Q: The target is a type II toxin-antitoxin system MqsR family toxin from Clostridiaceae: MITGSWIEDPESVEAFLVEMKNRIQDSYENVKIIKRMRSEDKTFNFQVQYGLTHEIICKELLKLDISNYCYTDNDYDSKRGGVVWIFGQTLIYPGIYSYPEVYIKLKLNSKVICLSFHEKEYPLEYPYN

The starting nanobody, numbered sequentially along its chain, is: QVQLVESGGGLVQPGGSLRLSCAASGSPVSRYTMGWYRQAPGEQRESVASMSIVGVIDYADSVKGRFTISRDNAKNTVALQMNSLKPEDTAVYYCHALRRRRSGLPEYWGQGTQVTVSS

The two are predicted to dock like this:
């Protein structure tokens, strides 16, 4: 049984990062942080816990490079399919001293869709670190 | 690993300015999230400024607009320009480097430089 997730080649990861950053640099309004309708919104809770504004999240995404890449997966929650890109980030920000490791799930269309931005729940692997 | 040495601390009047410098050796500063921390007597060490590997900068609210972090890759240094200094800025200032590794998240510190803002 194939799990569905895979490791993209470095050139594809770099291309994703360039496209993502171009959209963010054009306007932070190009980043859409997805709200969860479940009883727990991990991203919202993480934002409240650490005081993370939209601007701070946009800046955190701008810090990503290939060493933050974890894996690519199919978007199983979308009727149209597509792919999601998983990154990990150590949150280094004044006032935060626990250095949480952040699980970041992104999808790219005309906007940057941030599907997840919360503390990891499982170990993250960094193939290009 | 990287070794860090701070300089530029001293005694200054309120409203004055100082420029701290952090000289790095053993590894390029461009490979690290570089930052400045400070610690006053009896207080916890706090981050005042950081610069990511790709150059994104964050400041503590208490210093925003007054302090500027910069990096010089050619000289392998990081600097902190401190303007409009207040007595509350009195502390030992430490240069900090951090780089995520497969084996962990090692931190590297300088020995610190004293900044005293006294009326």
């Amino acid at each position: 049984m194939i799990t569905g997730s895979w490791i993209e080649d470095p050139e594809s990861v770099e291309a994703f990062l360039v496209e993502m950053k171009n959209r963010i640099q054009d306007s932070y309004e190009n980043v859409k942080i997805i709200k969860r309708m479940r009883s727990e919104d991990k991203t919202f809770n993480f934002q409240v816990q650490y005081g993370l504004t939209h601007e701070i999240i946009c800046k955190e995404l701008l810090k990503l490079d290939i060493s933050n890449y974890c894996y690519t997966d199919n978007d199983y929650d979308s009727k149209r399919g597509g792919v999601v890109w998983i990154f990990g980030q150590t949150l280094i920000y004044p006032g935060i001293y626990s250095y949480p490791e952040v699980y970041i799930k992104l999808k790219l269309n005309s906007k940057v869709i941030c599907l997840s931005f919360h503390e990891k729940e499982y170990p993250l692997e960094y193939p290009y670190n | 690993q990287v070794q860090l040495v701070e300089s530029g601390g001293g005694l200054v009047q309120p409203g004055g300015s100082l420029r701290l410098s952090c000289a790095a050796s053993g590894s390029p500063v461009s490979r690290y999230t570089m930052g400045w921390y400070r610690q006053a007597p009896g207080e916890q060490r706090e981050s005042v400024a950081s610069m990511s590997i790709v150059g994104v900068i964050d400041y503590a609210d208490s210093v925003k607009g007054r302090f500027t972090i910069s990096r010089d890759n050619a000289k392998n240094t990081v600097a902190l320009q401190m303007n409009s200094l207040k007595p509350e800025d009195t502390a030992v200032y430490y240069c900090h480097a951090l780089r995520r590794r497969r084996s962990g998240l090692p931190e590297y510190w300088g020995q610190g430089t004293q900044v005293t803002v006294s009326s």

A: All structures and effects here are computed predictions, with no laboratory measurement behind them.

Q: The first design makes R102S in the binder's CDR3, where the arginine grazes target Y126, P127 and N129. Does it weaken binding?

A: Yes, predicted binding falls sharply, and no reliable complex emerges. Such light contacts do not readily explain so large a loss.

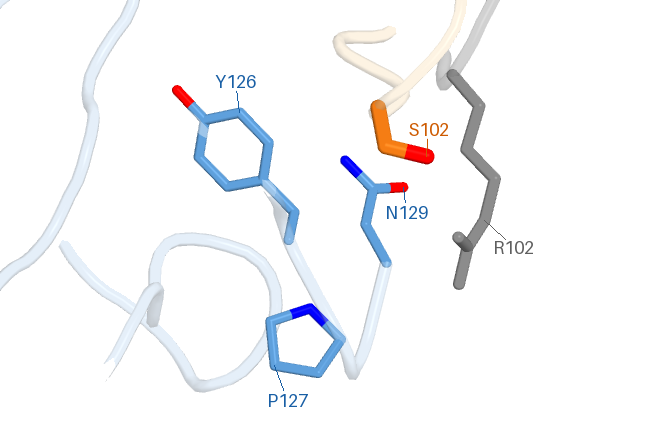
R102S is overlaid on the starting pose, with the old side chain gray, the new one orange and target Y126, P127 and N129 blue. The close-ups each come from a single predicted structure, whose polar contacts are dashed; the description keeps to bonds found in a majority of the models.

Q: In CDR3, L98 rests against target I92 and Y99. Does L98R push affinity up or down?

A: Far down, in the prediction, with no dependable placement of the binder. A charged side chain probably suits this hydrophobic patch poorly.

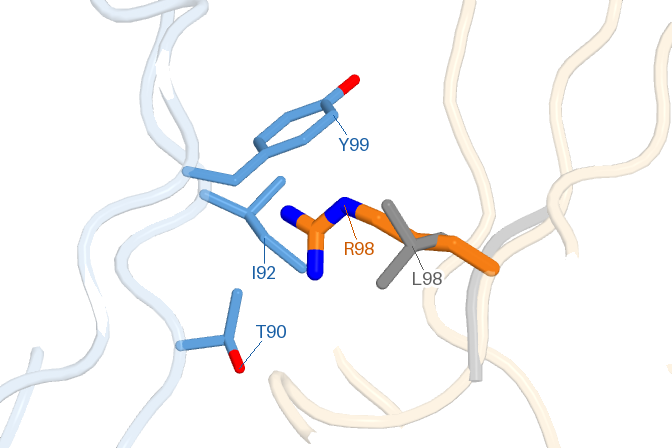
L98R is overlaid on the starting pose near target T90, I92 and Y99.

Q: State whether L98I, at that same contact with target I92 and Y99, is favourable or unfavourable for binding.

A: Favourable, as modelled, so this becomes the parent, the best design so far and the base for further substitutions. Isoleucine touches the same two residues; its branch nearer the backbone may fit them more snugly.

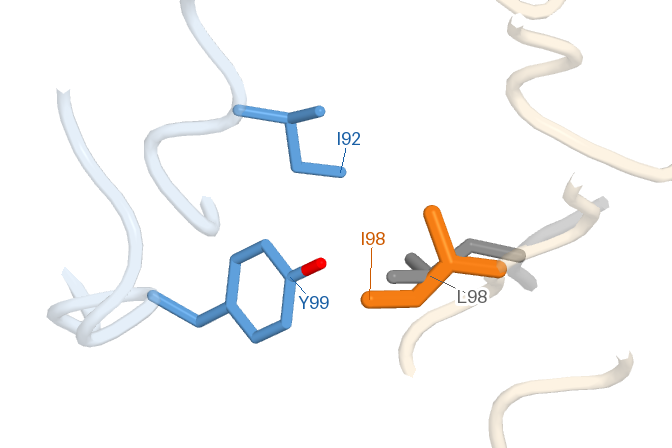
L98I is shown with target I92 and Y99.

Q: Do D58K, I98E and R102G together weaken binding? In CDR2, D58 forms salt bridges with target K59 and K63 and touches Y93 and P94. I98 meets target I92 and Y99, while R102 now hydrogen-bonds to the target backbone at Y126, P127 and N129.

A: Yes, severely: the prediction finds no convincing complex. Placing lysine beside lysines, charging a hydrophobic contact and removing arginine's hydrogen bonds could each contribute.

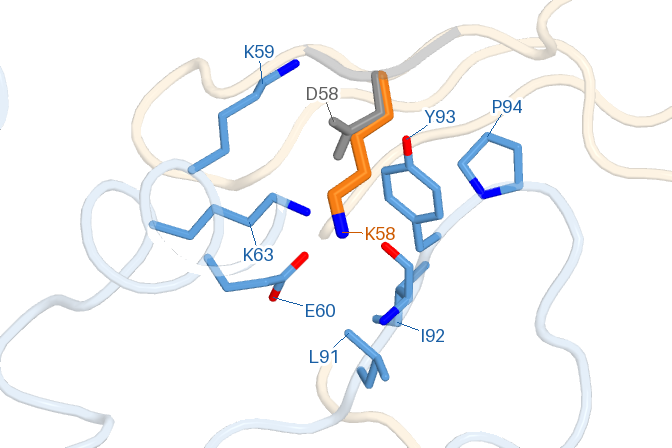
D58K is overlaid on the parent's pose near target K59, E60, K63, Y93 and P94.

Q: Which way do V56L, I98W, R100Q and E107M move affinity? V56 in CDR2 lies against target K59, L62 and K63, and I98 against I92 and Y99. In CDR3, R100 bonds with target T90, E101 and N129, and E107 hydrogen-bonds to target Y99.

A: Steeply down, by prediction, leaving the binding geometry uncertain. Leucine and tryptophan may crowd their sites, while glutamine cannot keep the salt bridge to E101 and methionine is a poor hydrogen-bond partner. Their effects cannot be separated here.

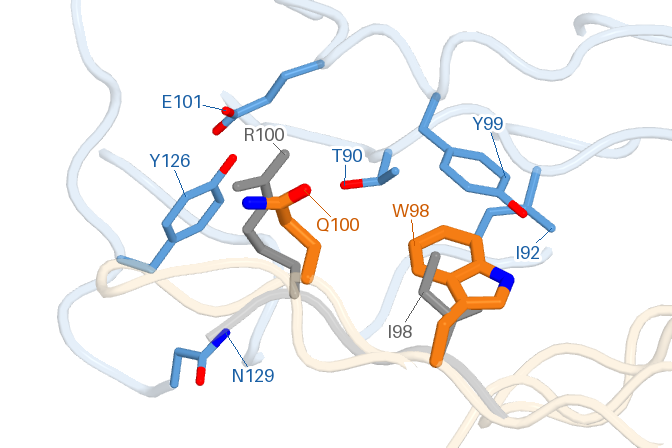
R100Q and I98W are overlaid on the parent's pose near target T90, I92, Y99 and E101.

Q: Is combining S52A, I53T and R100K favourable or unfavourable? In CDR2, S52 touches target K63 and I53 brushes target D65. R100 has a hydrogen bond to target T90, a salt bridge to E101 and a backbone hydrogen bond to N129.

A: Favourable for predicted binding, and this is the new parent. A52 and T53 make much the same contacts as their predecessors, while K100 keeps only the backbone bond. The contacts do not explain the gain.

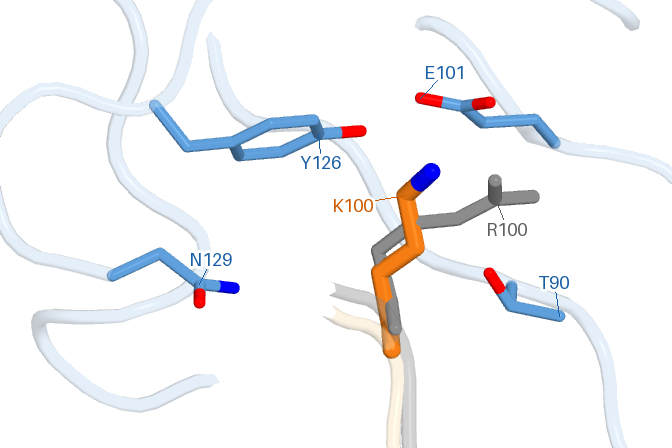
R100K is shown with target T90, E101, Y126 and N129.

Q: Do V54Y, D58W and R102T weaken binding? V54 in CDR2 leans on target K63, D58 pairs with target K59 and K63, and R102 bonds to the backbone of the target's C-terminal tail.

A: Yes, the computed loss is large, with no trustworthy bound arrangement. Two bulky aromatics may be hard to accommodate, tryptophan lacks the negative charge, and threonine is probably too short to replace arginine.

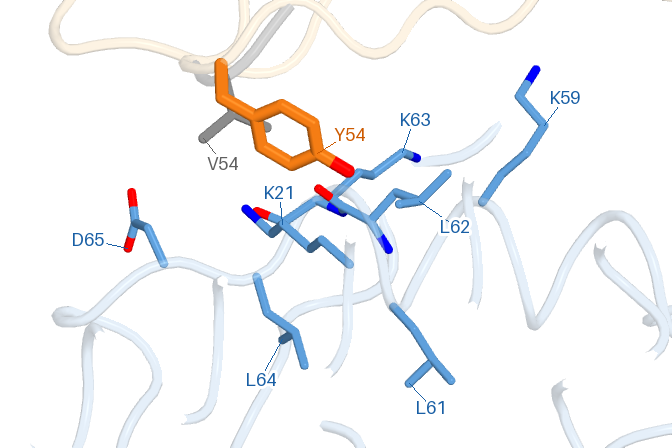
V54Y is overlaid on the parent's pose near target K21, L62, K63 and D65.

Q: Does affinity go up or down with T33I, V54P, D58N and Y59L? T33 in CDR1 touches target I92, V54 touches target K63, D58 bridges the two target lysines, and binder Y59 skims target P94.

A: Down, by a wide predicted margin, and the binder finds no assured position. Neutralising D58 is a plausible cause, though proline could also distort CDR2.

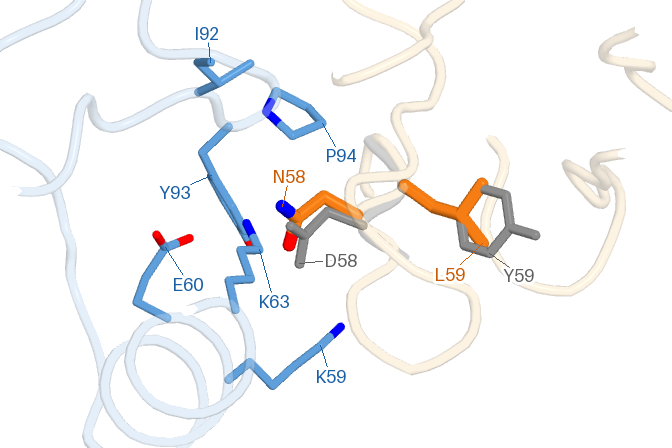
D58N and Y59L are overlaid on the parent's pose near target K59, K63, Y93 and P94.

Q: State whether I98L, returning leucine to the contact with target I92 and Y99, is favourable or unfavourable.

A: Strongly unfavourable in the model. Leucine still reaches both residues, but binder E107 no longer packs against target Y99. Side-chain shape here seems to influence how a neighbour sits, and I98 stays.

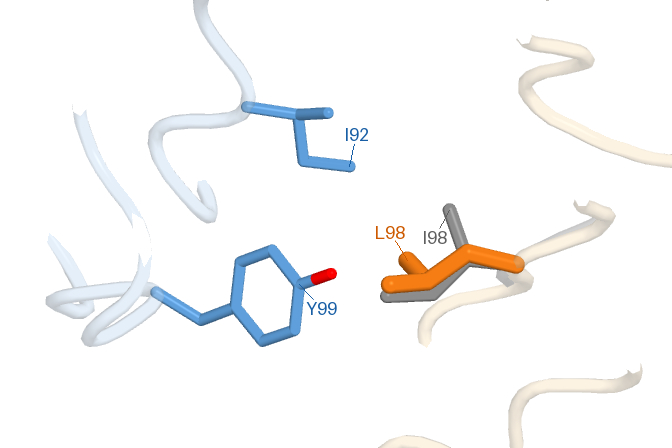
I98L is shown with target I92 and Y99.

Q: Do A52S, V54Q, K100R and P106D weaken binding? A52 and V54 both touch target K63, K100 has its backbone bond to target N129, and P106 in CDR3 has no consistent target contact.

A: No, they are predicted to strengthen it, and this design becomes the parent. S52 and Q54 still touch K63, and Q54 adds hydrogen bonds to target K21 and D65. R100 regains its bonds to target T90 and E101 and rests on Y126. D106 makes no lasting contact, while binder H96 gains a hydrogen bond to target Y99. The richer polar network probably helps, although no single substitution can take the credit.

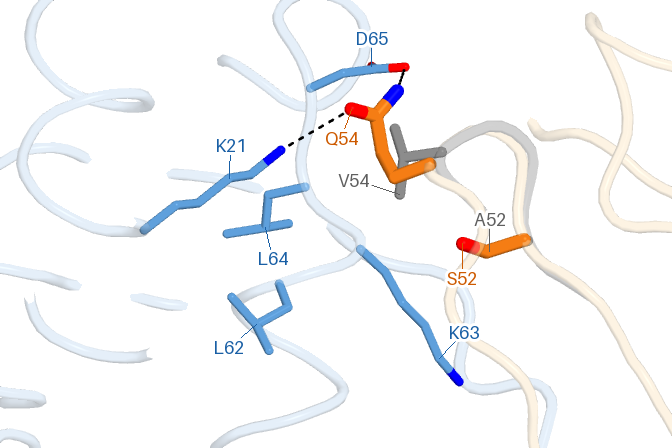
V54Q and A52S are shown with target K21, K63 and D65.

Q: Do T53Y, V56A and R102Q raise or lower affinity? T53 now hydrogen-bonds to target D65, V56 covers target K59, L62 and K63, and R102 holds the target's tail.

A: They lower predicted affinity greatly. Y53 bonds to target D65 and S67, and Q102 shifts to target L124, E125 and Y126. A56 keeps only K63, binder S52 and Q54 lose that lysine, and Q54 also loses target K21. The new bonds apparently cannot offset a looser CDR2 and an altered hold on the tail.

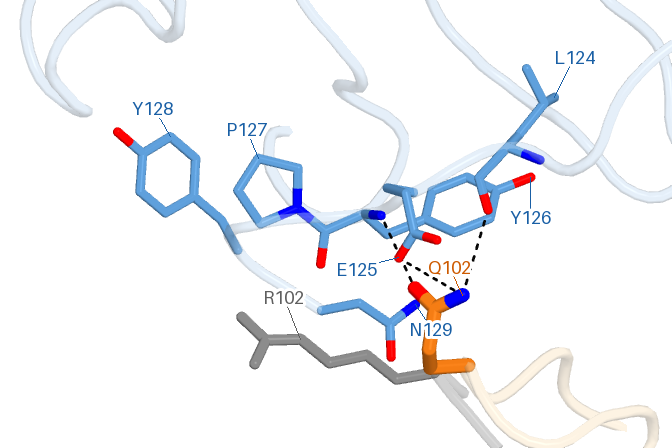
R102Q is shown with the target's tail from L124 to N129.

Q: Are T33V, V56I and D58N favourable or unfavourable together? T33 meets target I92, V56 sits on the target helix at K59, L62 and K63, and D58 pairs with those lysines.

A: Very unfavourable, as computed. V33 and I56 keep the old contacts, and N58 still touches target Y93 and P94, but both salt bridges vanish. The missing charge is the likeliest cause, though it is not tested alone.

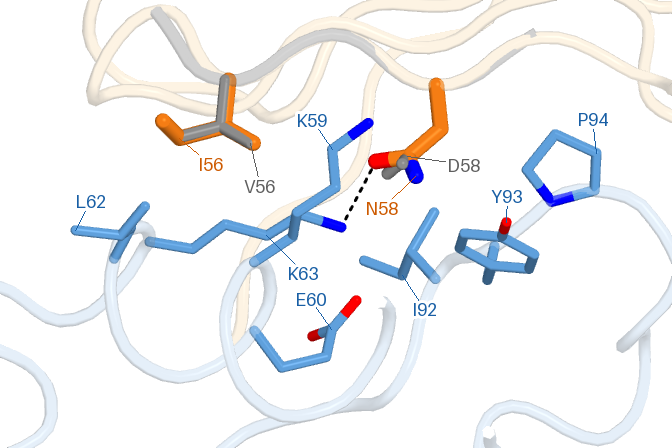
D58N and V56I are shown with target K59, L62, K63, Y93 and P94.

Q: Is binding weakened by T53F, Q54A and R102G? The parent's residues hydrogen-bond to the target at D65, at K21 and D65, and along the tail, respectively.

A: Yes, it is expected to be much weaker. F53 only packs against D65, A54 scarcely reaches target L62 and K63, and G102 has just a backbone bond to target N129. Stripping hydrogen bonds from both loops probably accounts for the drop.

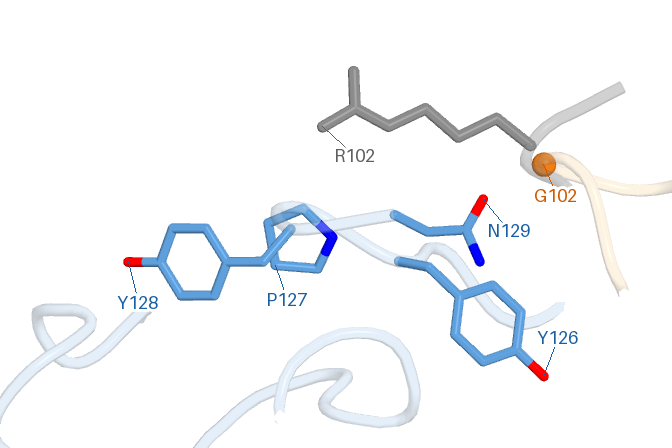
R102G is shown with target Y126, P127, Y128 and N129.

Q: Do T53Y, I57W and D58E send affinity up or down? T53 bonds to target D65, I57 has a backbone hydrogen bond to target K59, and D58 bridges target K59 and K63, close to E60.

A: Far down, according to the model, which yields no credible complex. Glutamate keeps the charge, but its extra length may misplace it beside the negative E60. The two new aromatics could equally be responsible.

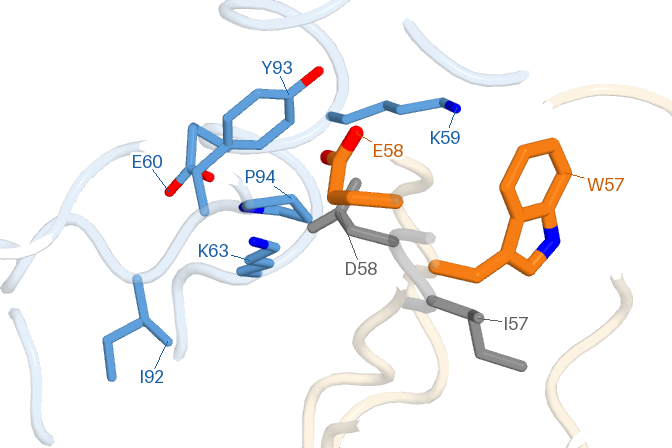
D58E and I57W are overlaid on the parent's pose near target K59, E60, K63 and P94.

Q: State whether Y59L alone is favourable or unfavourable. This CDR2 tyrosine only brushes target P94.

A: Neither; it looks neutral in the prediction, and the parent stays. Leucine touches P94 just as lightly, suggesting that the ring adds little and that the earlier loss involving Y59L comes mainly from the accompanying substitutions.

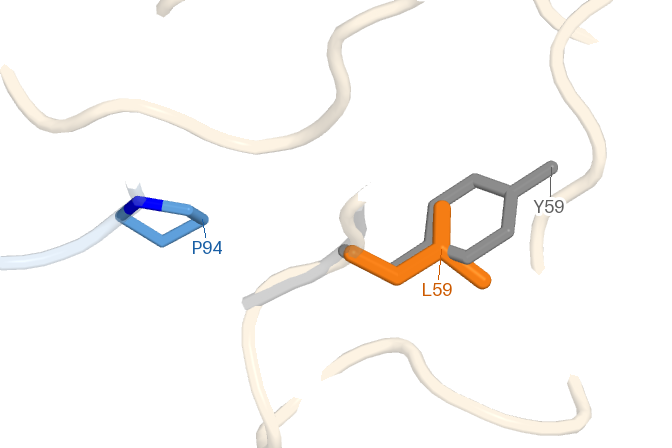
Y59L is shown with target P94.

Q: Do V56L, H96R and L105I weaken binding? V56 rests on the target helix; in CDR3, H96 hydrogen-bonds to target Y99 and L105 lies against target T90 and Y99.

A: Yes, modelled binding suffers badly, and no clear binding mode remains. A long, charged arginine and a differently branched isoleucine may upset the fit around Y99, and L56 may add to the cost.

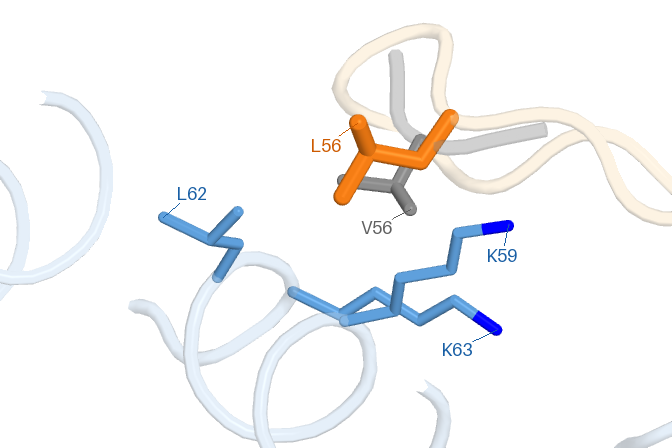
V56L is shown with target K59, L62 and K63.

Q: Does V56L by itself push affinity up or down? The valine contacts target K59, L62 and K63.

A: Down, in the prediction, though less than with the other two substitutions. Leucine keeps L62 and K63 but loses K59, and binder Q54 stops packing against target D65. The longer side chain probably nudges CDR2 out of place.

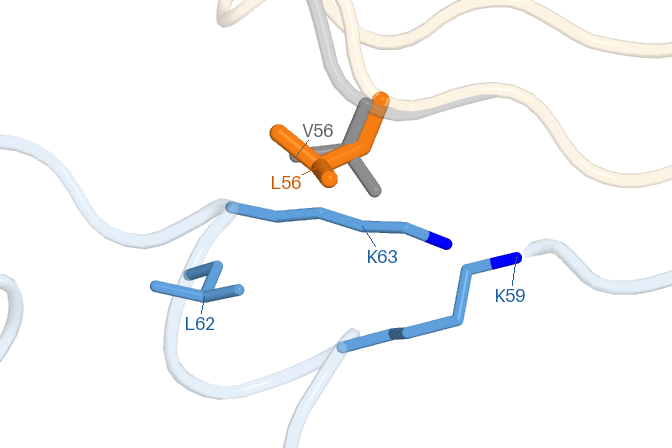
V56L is shown beside target K59, L62 and K63.

Q: Is I57L favourable or unfavourable? This CDR2 residue makes a backbone hydrogen bond to target K59.

A: Neither; predicted binding is about the same, so the parent is kept. The bond persists with leucine, presumably because it does not involve the binder's side chain.

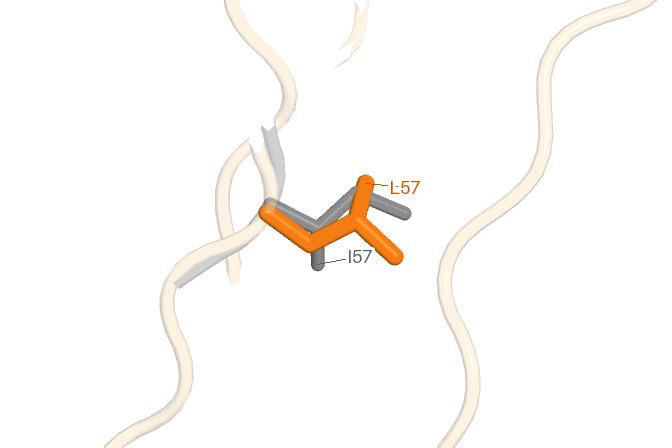
I57L is shown with no target residue close enough to be drawn.

Q: Which design is best overall?

A: It is the parent carrying I53T, V54Q, L98I and P106D relative to the start. Its interface is modelled with confidence, and it is predicted to bind far better than the starting nanobody: QVQLVESGGGLVQPGGSLRLSCAASGSPVSRYTMGWYRQAPGEQRESVASMSTQGVIDYADSVKGRFTISRDNAKNTVALQMNSLKPEDTAVYYCHAIRRRRSGLDEYWGQGTQVTVSS

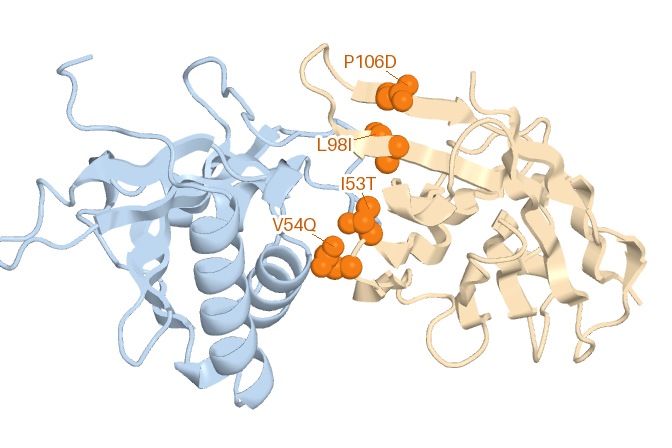
The final complex shows the target in pale blue, the binder in pale orange and the side chains that differ from the start as orange spheres.

Q: What does this target want from a binder?

A: The predictions favour compact hydrophobic contacts flanked by well-placed polar groups. Single substitutions give the clearest evidence: isoleucine at binder position 98 against target I92 and Y99, valine at 56 against the helix bearing K59, L62 and K63, and arginine at 102 to reach the backbone of the target's tail.

Combined substitutions suggest, less directly, aspartate at binder position 58 between target K59 and K63, threonine at 53 and glutamine at 54 to hydrogen-bond around target D65 and K21, and a positive side chain at 100, where arginine reaches target E101. Binder H96, L105 and E107 surround target Y99, T33 meets target I92, and framework Y37 and S47 rest against target Y97.

Binder positions 57 and 59 each tolerate leucine. The predictions disfavour charge or even leucine at 98, leucine at 56 and shorter side chains at 102, and every combination that replaces D58 fares far worse.